The starting design is a 125-residue nanobody modelled against a winged helix-turn-helix DNA-binding domain protein from unclassified Queuovirinae.

Target: MPKKIKRLRTLLKNRKNHGKDTICYHLLTKWADMEGFEDWKAMVNDMTAEGWLAPMPSNDQIRFRITL

Starting nanobody: QVQLVESGGGSVQAGGSLRLSCAASGRTAGNQNIAWFRQAPGKERENVAVIVVGLNITYYAESVKGRFTISRDNAKNTVYLQMNSLKPEDTAVYYCAAGDPYNLRPFIPSSYDYWGQGTQVTVSS

The predicted pose of the binder on its target:
């Protein structure tokens, strides 16, 4: 597993351990910048392929459920 | 400019299945969020499913999750809505819509600039 994606998994796990089981695009954009992804969607596609995020129904902004 | 044409609507008994199609054409057809909405008589138009440009996963309304599946045929620029285990509550006019790929609220009708004419789905008990 590439070093970038290992850090993302740790960030998700820490968030879930602090009682946050969802994540919105705002924070994902910040993580993409920190980890050197071109955009947050590319990063999210990798994370959903690993089974770490799932789409979350919303009446608001795009967000995801953490499924680790 | 994007043009959308829905098809596949009709009448079916409860528990049955239908597949709706949304054929998209135009210069930017592949660069638009695509959604299905539905509207029952006397009710507001509601989101059913969404494809967001650049995301590999899709979104479903809770009322249809597990029963409906959205898919895309990239070669035909066509999006499908497979509707299984249909209920009388699914009776509505179904609309395909296309909107700005940078819109962050893709679940509401005001985020969509282009709409098809609608196709009627009627589910009898």
């Amino acid at each position: 597993m590439p070093k970038k994606i290992k850090r993302l998994r740790t960030l998700l796990k820490n968030r879930k351990n602090h009682g946050k089981d969802t994540i919105c695009y705002h924070l994902l954009t910040k993580w993409a910048d920190m980890e050197g992804f071109e955009d947050w969607k590319a990063m999210v596609n990798d994370m959903t392929a690993e089974g770490w995020l799932a789409p979350m129904p919303s009446n608001d902004q795009i967000r995801f459920r953490i499924t680790l | 400019q994007v043009q959308l044409v829905e098809s596949g609507g009709g009448s079916v008994q409860a528990g049955g299945s239908l597949r709706l199609s949304c054929a998209a054409s135009g210069r930017t057809a592949g660069n638009q969020n695509i959604a299905w909405f539905r509207q029952a008589p006397g009710k507001e138009r509601e989101n059913v499913a969404v494809i967001v440009v650049g995301l590999n996963i899709t979104y479903y309304a809770e009322s249809v999750k597990g029963r409906f599946t959205i898919s895309r045929d990239n070669a035909k620029n066509t999006v499908y809505l497979q509707m299984n285990s249909l209920k009388p509550e699914d009776t509505a006019v179904y609309y395909c819509a296309a909107g700005d790929p940078y819109n962050l609220r893709p679940f509401i009708p005001s985020s969509y600039d282009y709409w098809g004419q609608g196709t009627q789905v009627t589910v009898s008990s």

All structures and outcomes here are computed, and no measurement of affinity backs them. Numbering is sequential along each chain and follows no antibody scheme.

The nanobody sits mainly on CDR2 and CDR3. CDR2 lies against the target helix bearing W40, K41, V44, N45 and T48, and reaches the target's strand residues P55, R63 and F64. CDR3 follows the target loop from S58 to I62 and also meets the target's Y25 and K41. The starting design is the first baseline, and each new design is made from the baseline and compared with it.

Design 1 changes G to L at position 54, in CDR2, where the glycine backbone hydrogen-bonds to the target's N45. Predicted affinity falls sharply. The complex has no reliable placement, so new contacts cannot be read. Glycine fits tight spaces and adopts backbone angles that other residues resist, and this loop may depend on either property.

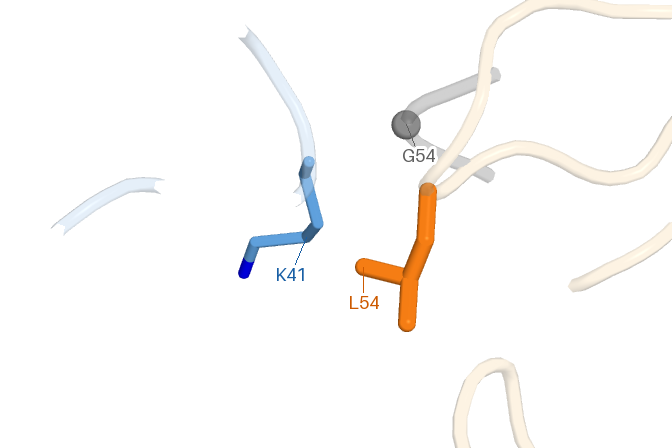
G to L at position 54 near the target's K41, with the old residue gray, the new side chain orange and the target blue. These views use one predicted model apiece and draw its polar contacts as dashes; only those that persist from model to model count as bonds in the text.

Design 2 mutates G to D at position 54, again replacing the glycine that bonds to the target's N45. It is expected to be a much weaker binder, and its docking is uncertain. A short acidic group fares as poorly as leucine, even with the target's K41 nearby, which suggests that the trouble is having a side chain at all.

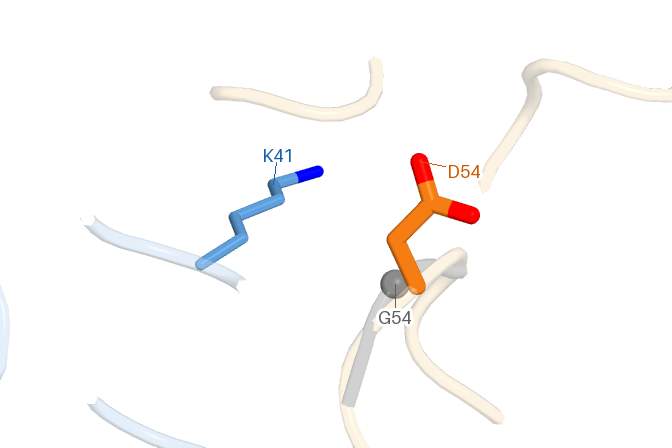
G to D at position 54, shown with the target's K41.

In CDR3, design 3 changes F to V at position 107, whose ring rests against S58 in the target loop. The design ranks far lower, with no dependable binding mode. Valine is hydrophobic but short and branched, and probably cannot cover the loop as a flat ring does.

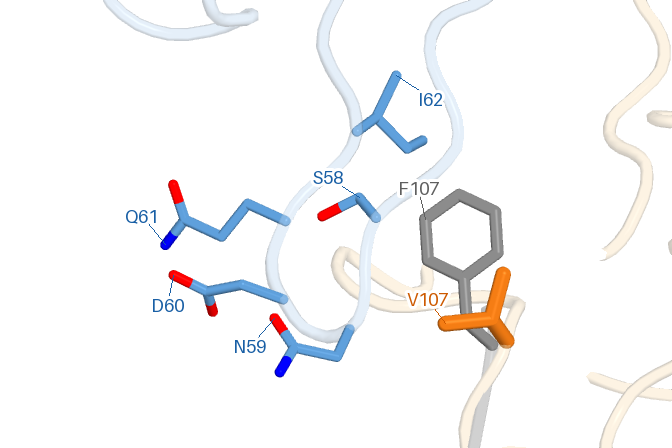
F to V at position 107, laid onto the baseline pose, with target residues S58 to I62.

Design 4 combines V to W at position 53, N to I at position 103, L to S at position 104 and R to A at position 105. In the baseline, the V53 backbone bonds to the target's K41, and N103 grazes the target's I62. L104 touches the target's Y25 and pairs backbones with its I62, while R105 lies along the target's D60 and Q61 and forms a salt bridge with D60. The modelled interface deteriorates severely, leaving no trustworthy arrangement. Lost hydrophobic contact, the missing charge or the bulky tryptophan could each contribute, and this design cannot separate them.

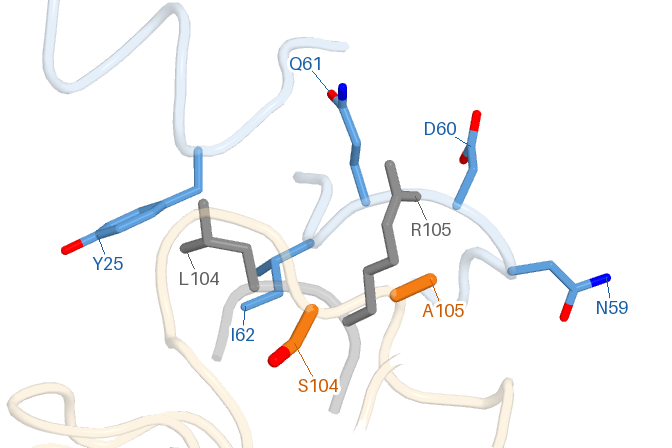
L to S at position 104 and R to A at position 105, with the target's Y25 and N59 to I62.

Design 5 mutates R to G at position 105, the arginine that contacts the target's Q61 and pairs with its D60. This is predicted to impair binding greatly, and the nanobody finds no settled position. The likely cost is the salt bridge and the contact along the long side chain, though glycine may also loosen CDR3.

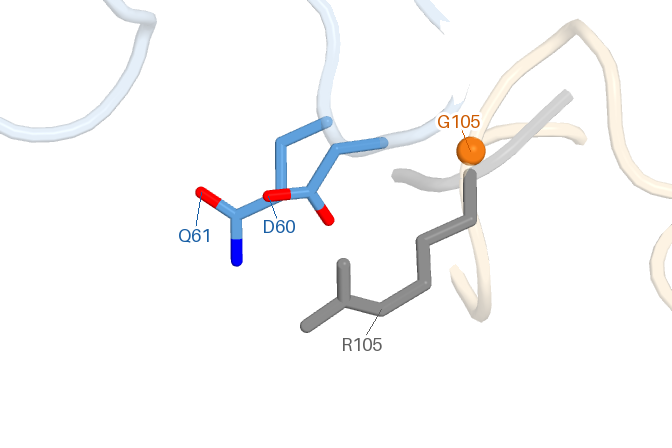
R to G at position 105, overlaid on the baseline pose beside the target's D60 and Q61.

Design 6 changes F to L at position 107, the ring against the target's S58. Predicted affinity drops steeply, and the placement is unreliable. Leucine reaches further than valine without doing better, so shape may matter as well as length.

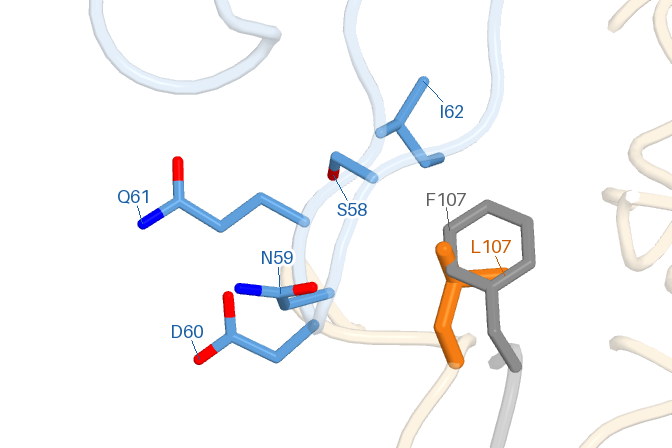
F to L at position 107 beside target residues S58 to I62.

Design 7 makes the mutation F to I at position 107, at the same contact with the target's S58. It ranks far below the baseline and yields no credible complex. Together with valine and leucine, this suggests that an aliphatic side chain cannot stand in for the aromatic face.

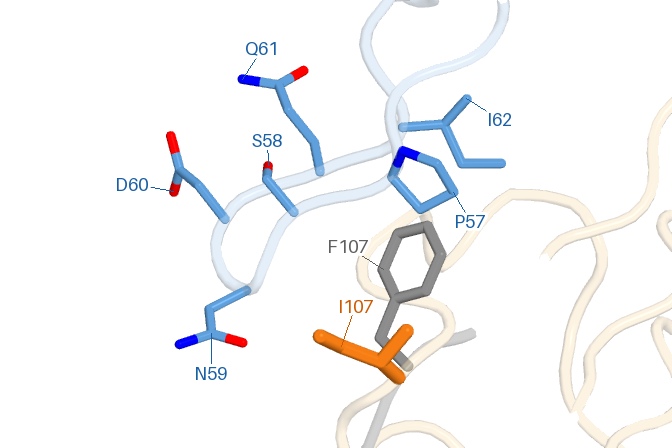
F to I at position 107, with target residues P57 to I62.

In CDR2, design 8 changes L to Y at position 55. The leucine nestles among the target's W40, K41, V44 and F64, a largely hydrophobic patch between helix and strand. The design is expected to be a far weaker binder, and its orientation is unresolved. Tyrosine is longer, stiffer and tipped with a hydroxyl, and plausibly does not fit the space leucine fills.

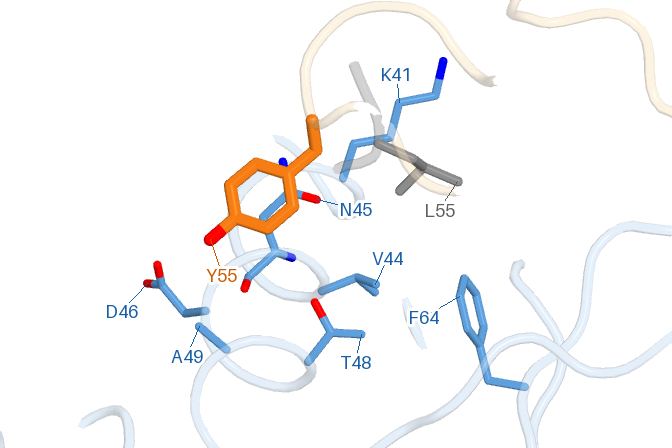
L to Y at position 55, laid onto the baseline pose, with the target's K41, V44, N45, D46, T48, A49 and F64.

Design 9 combines I to L at position 57, T to S at position 58, L to M at position 104 and Y to F at position 112. The binder's I57 touches the target's T48, P55 and F64, and its T58 only brushes the target's P55. L104 meets the target's Y25 and pairs backbones with its I62, while Y112 has no lasting contact. The modelled interface improves, and this becomes the baseline with all four mutations. M104 keeps the leucine's interactions and adds side-chain contact with the target's W40, K41 and I62. L57 holds the target's T48 and P55 but gives up F64, and positions 58 and 112 remain peripheral. Elsewhere, the binder's Y59 gains the target's F64, F107 gains its I62, and L55 loses its W40. Flexible methionine reaching further into a hydrophobic patch is an attractive explanation, but no mutation can be credited individually.

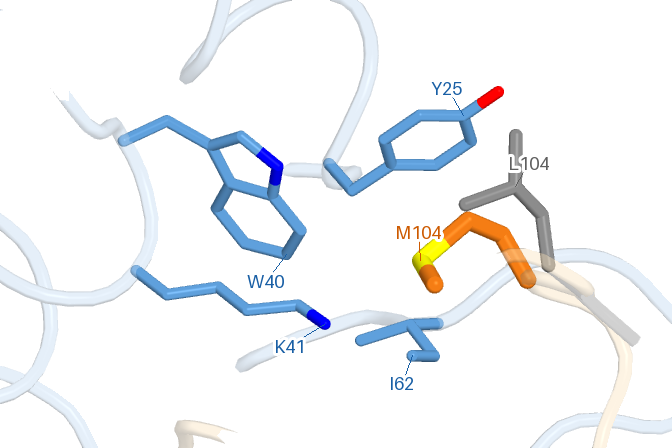
L to M at position 104, with the target's Y25, W40, K41 and I62.

Design 10 mutates N to D at position 56, where the asparagine rests on the target's N45 and bonds to it through the backbone. Predicted affinity rises, and D56 is carried into the baseline. Aspartate keeps those interactions and adds a side-chain hydrogen bond to N45. Its carboxylate is about the size of the old amide but is a better acceptor, which probably suits the amide donor on the target.

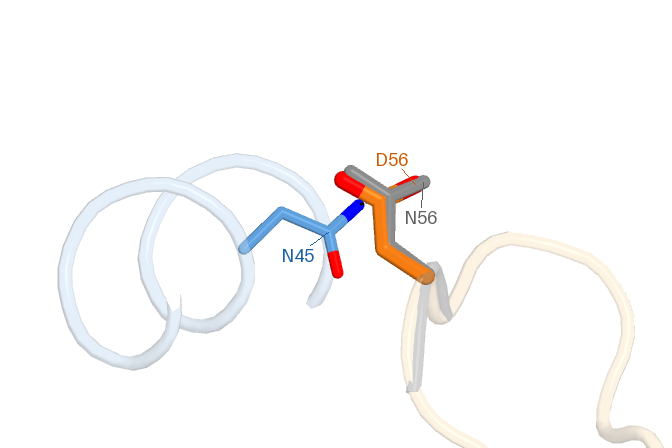
N to D at position 56 beside the target's N45.

Design 11 changes G to K at position 54, the glycine whose backbone bonds to the target's N45. The mutation is predicted to impair binding severely, and no convincing docking emerges. Hydrophobic, acidic and basic replacements give the same result, which points to limited room or backbone geometry more than to charge.

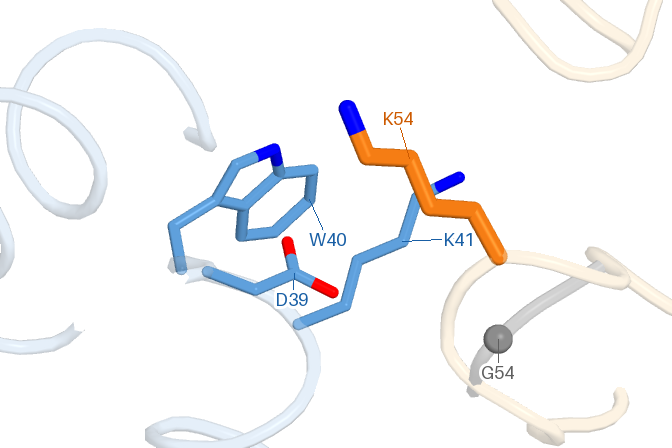
K in place of G at position 54, overlaid on the baseline pose with the target's D39, W40 and K41.

Design 12 changes S to P at position 58 of the binder, a residue that only skims the target's P55. It ranks higher and becomes the baseline. The proline is just as marginal at the interface, so contacts do not explain the gain. Its ring may stiffen the backbone between the binder's L57 and Y59, both of which engage the target.

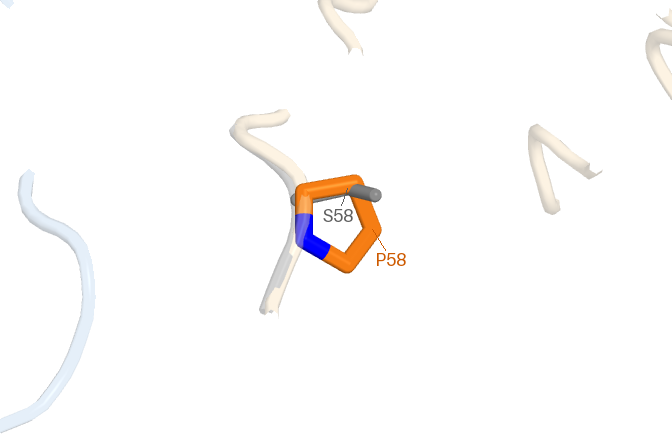
S to P at position 58 of the binder, with no target residue near enough to draw.

Design 13 mutates F to N at position 107. In the current baseline, this ring spreads across the target's S58, D60, Q61 and I62. Predicted affinity falls a long way, and the binding mode becomes uncertain. Although the loop is mostly polar, a small polar side chain apparently replaces the broad ring no better than the aliphatic ones do.

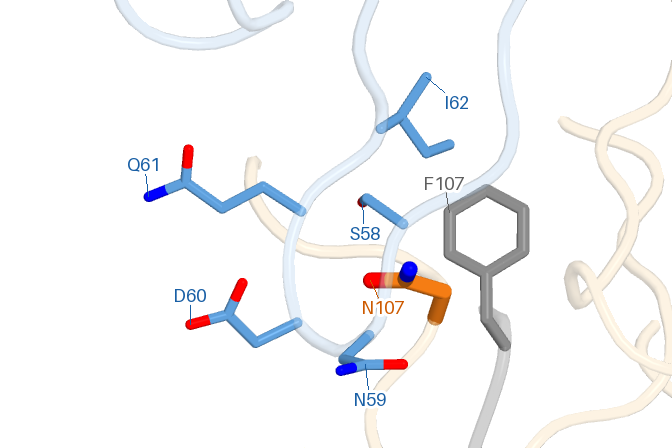
F to N at position 107, with target residues S58 to I62.

Design 14 combines P to E at position 58, M to P at position 104, R to L at position 105 and I to Y at position 108. The binder's P58 and I108 lightly touch the target's P55 and N59, respectively. M104 now contacts the target's Y25, W40 and I62 and pairs backbones with I62, and R105 holds the target's D60 and Q61. The design is expected to be a much weaker binder, with no reliable placement. Proline at 104 lacks a backbone NH and could upset the pairing, while leucine at 105 cannot form the salt bridge. The latter fits the other designs that remove this arginine, but the blame cannot be divided.

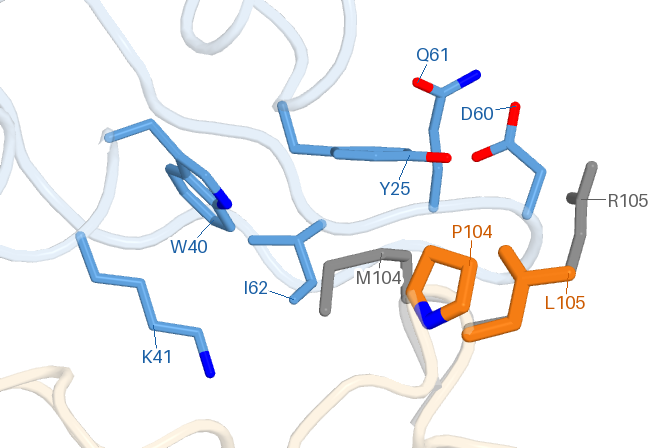
M to P at position 104 and R to L at position 105, with the target's Y25, W40, K41, D60, Q61 and I62.

Design 15 changes F to Y at position 107, adding a hydroxyl to the ring that covers the target's S58, D60, Q61 and I62. The modelled interface deteriorates markedly. Tyrosine keeps those contacts, but the binder's Y59 loses its hydrogen bond to the target's R63 backbone and its contact with the target's F64, picking up the target's P57. Accommodating the hydroxyl may displace Y59, so this position seems to need a ring of just phenylalanine's size.

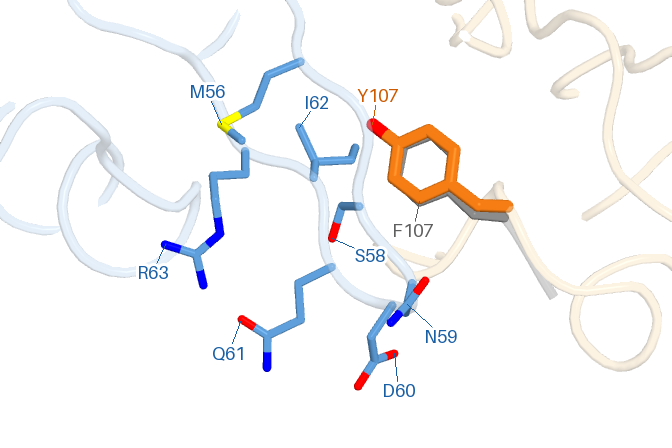
F to Y at position 107, with the target's M56 and S58 to R63.

Design 16 mutates P to D at position 106, where proline leans on the target's I62. It ranks far lower, and the model cannot place it with confidence. Aspartate puts a charge by a hydrophobic partner and near the target's acidic D60, and it may also relax the bend that positions R105 and F107.

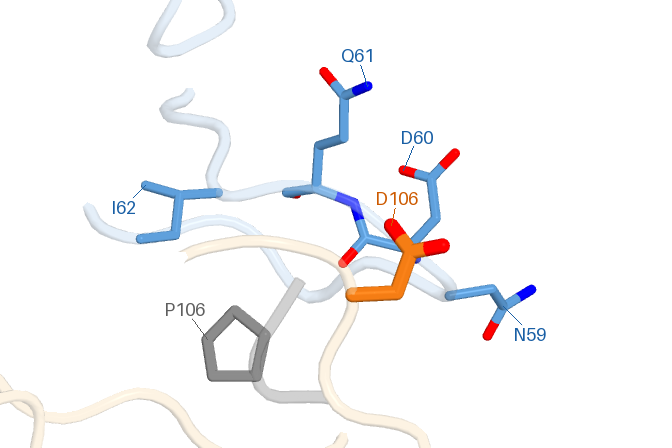
P to D at position 106, laid onto the baseline pose, with target residues N59 to I62.

Design 17 changes L to P at position 57, where leucine spans the target's T48 and P55. The mutation is predicted to impair binding greatly. Proline retains P55 but loses T48, and the binder's D56 loses its side-chain hydrogen bond to the target's N45. The binder's L55 gains contact with the target's I62, evidently without compensating. Proline is probably too short here and may distort the neighbouring backbone.

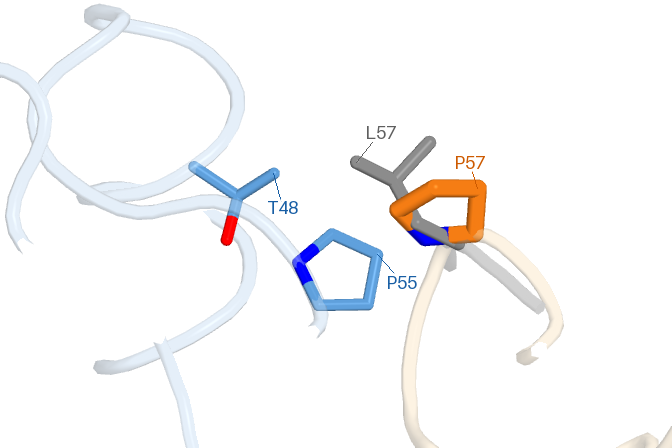
L to P at position 57, with the target's T48 and P55.

The best overall is design 12, which ranks far higher than the start and has a confidently modelled interface. Its net mutations are N to D at position 56, I to L at position 57, T to P at position 58, L to M at position 104 and Y to F at position 112.

Final nanobody: QVQLVESGGGSVQAGGSLRLSCAASGRTAGNQNIAWFRQAPGKERENVAVIVVGLDLPYYAESVKGRFTISRDNAKNTVYLQMNSLKPEDTAVYYCAAGDPYNMRPFIPSSFDYWGQGTQVTVSS

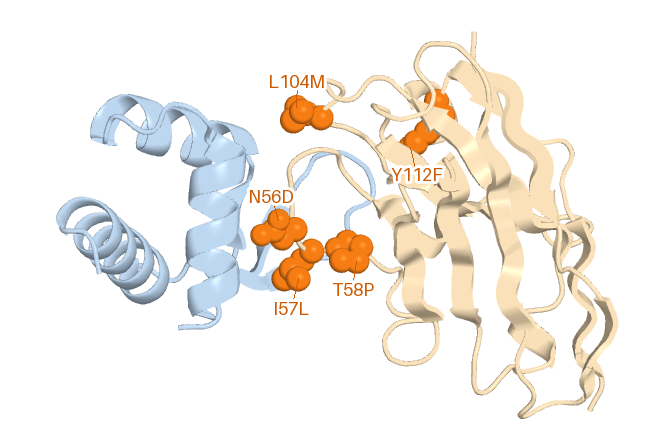
The final complex, with the target pale blue, the binder pale orange and the side chains that differ from the start as orange spheres.

Against the target's helix, the predictions favor a CDR2 with glycine at 54, leucine at 55 for the target's V44 and F64, and aspartate at 56 to bond with its N45. Position 57 suits an aliphatic side chain long enough to reach the target's T48 and P55, followed by proline at 58. The binder's Y59 appears to matter through its bond to the target's R63 backbone.

Along the target's loop, they favor arginine at 105 for the target's D60, proline at 106 against its I62, and phenylalanine at 107 across the loop. Position 104 appears to suit a hydrophobic side chain for the target's Y25 and W40, with a backbone free to pair with its I62, though methionine's own contribution is not isolated. The changes to avoid, by these predictions, are a side chain at 54, a bulky aromatic at 55, proline at 57, loss of the arginine at 105, an acid at 106, and replacement of F107, even by tyrosine.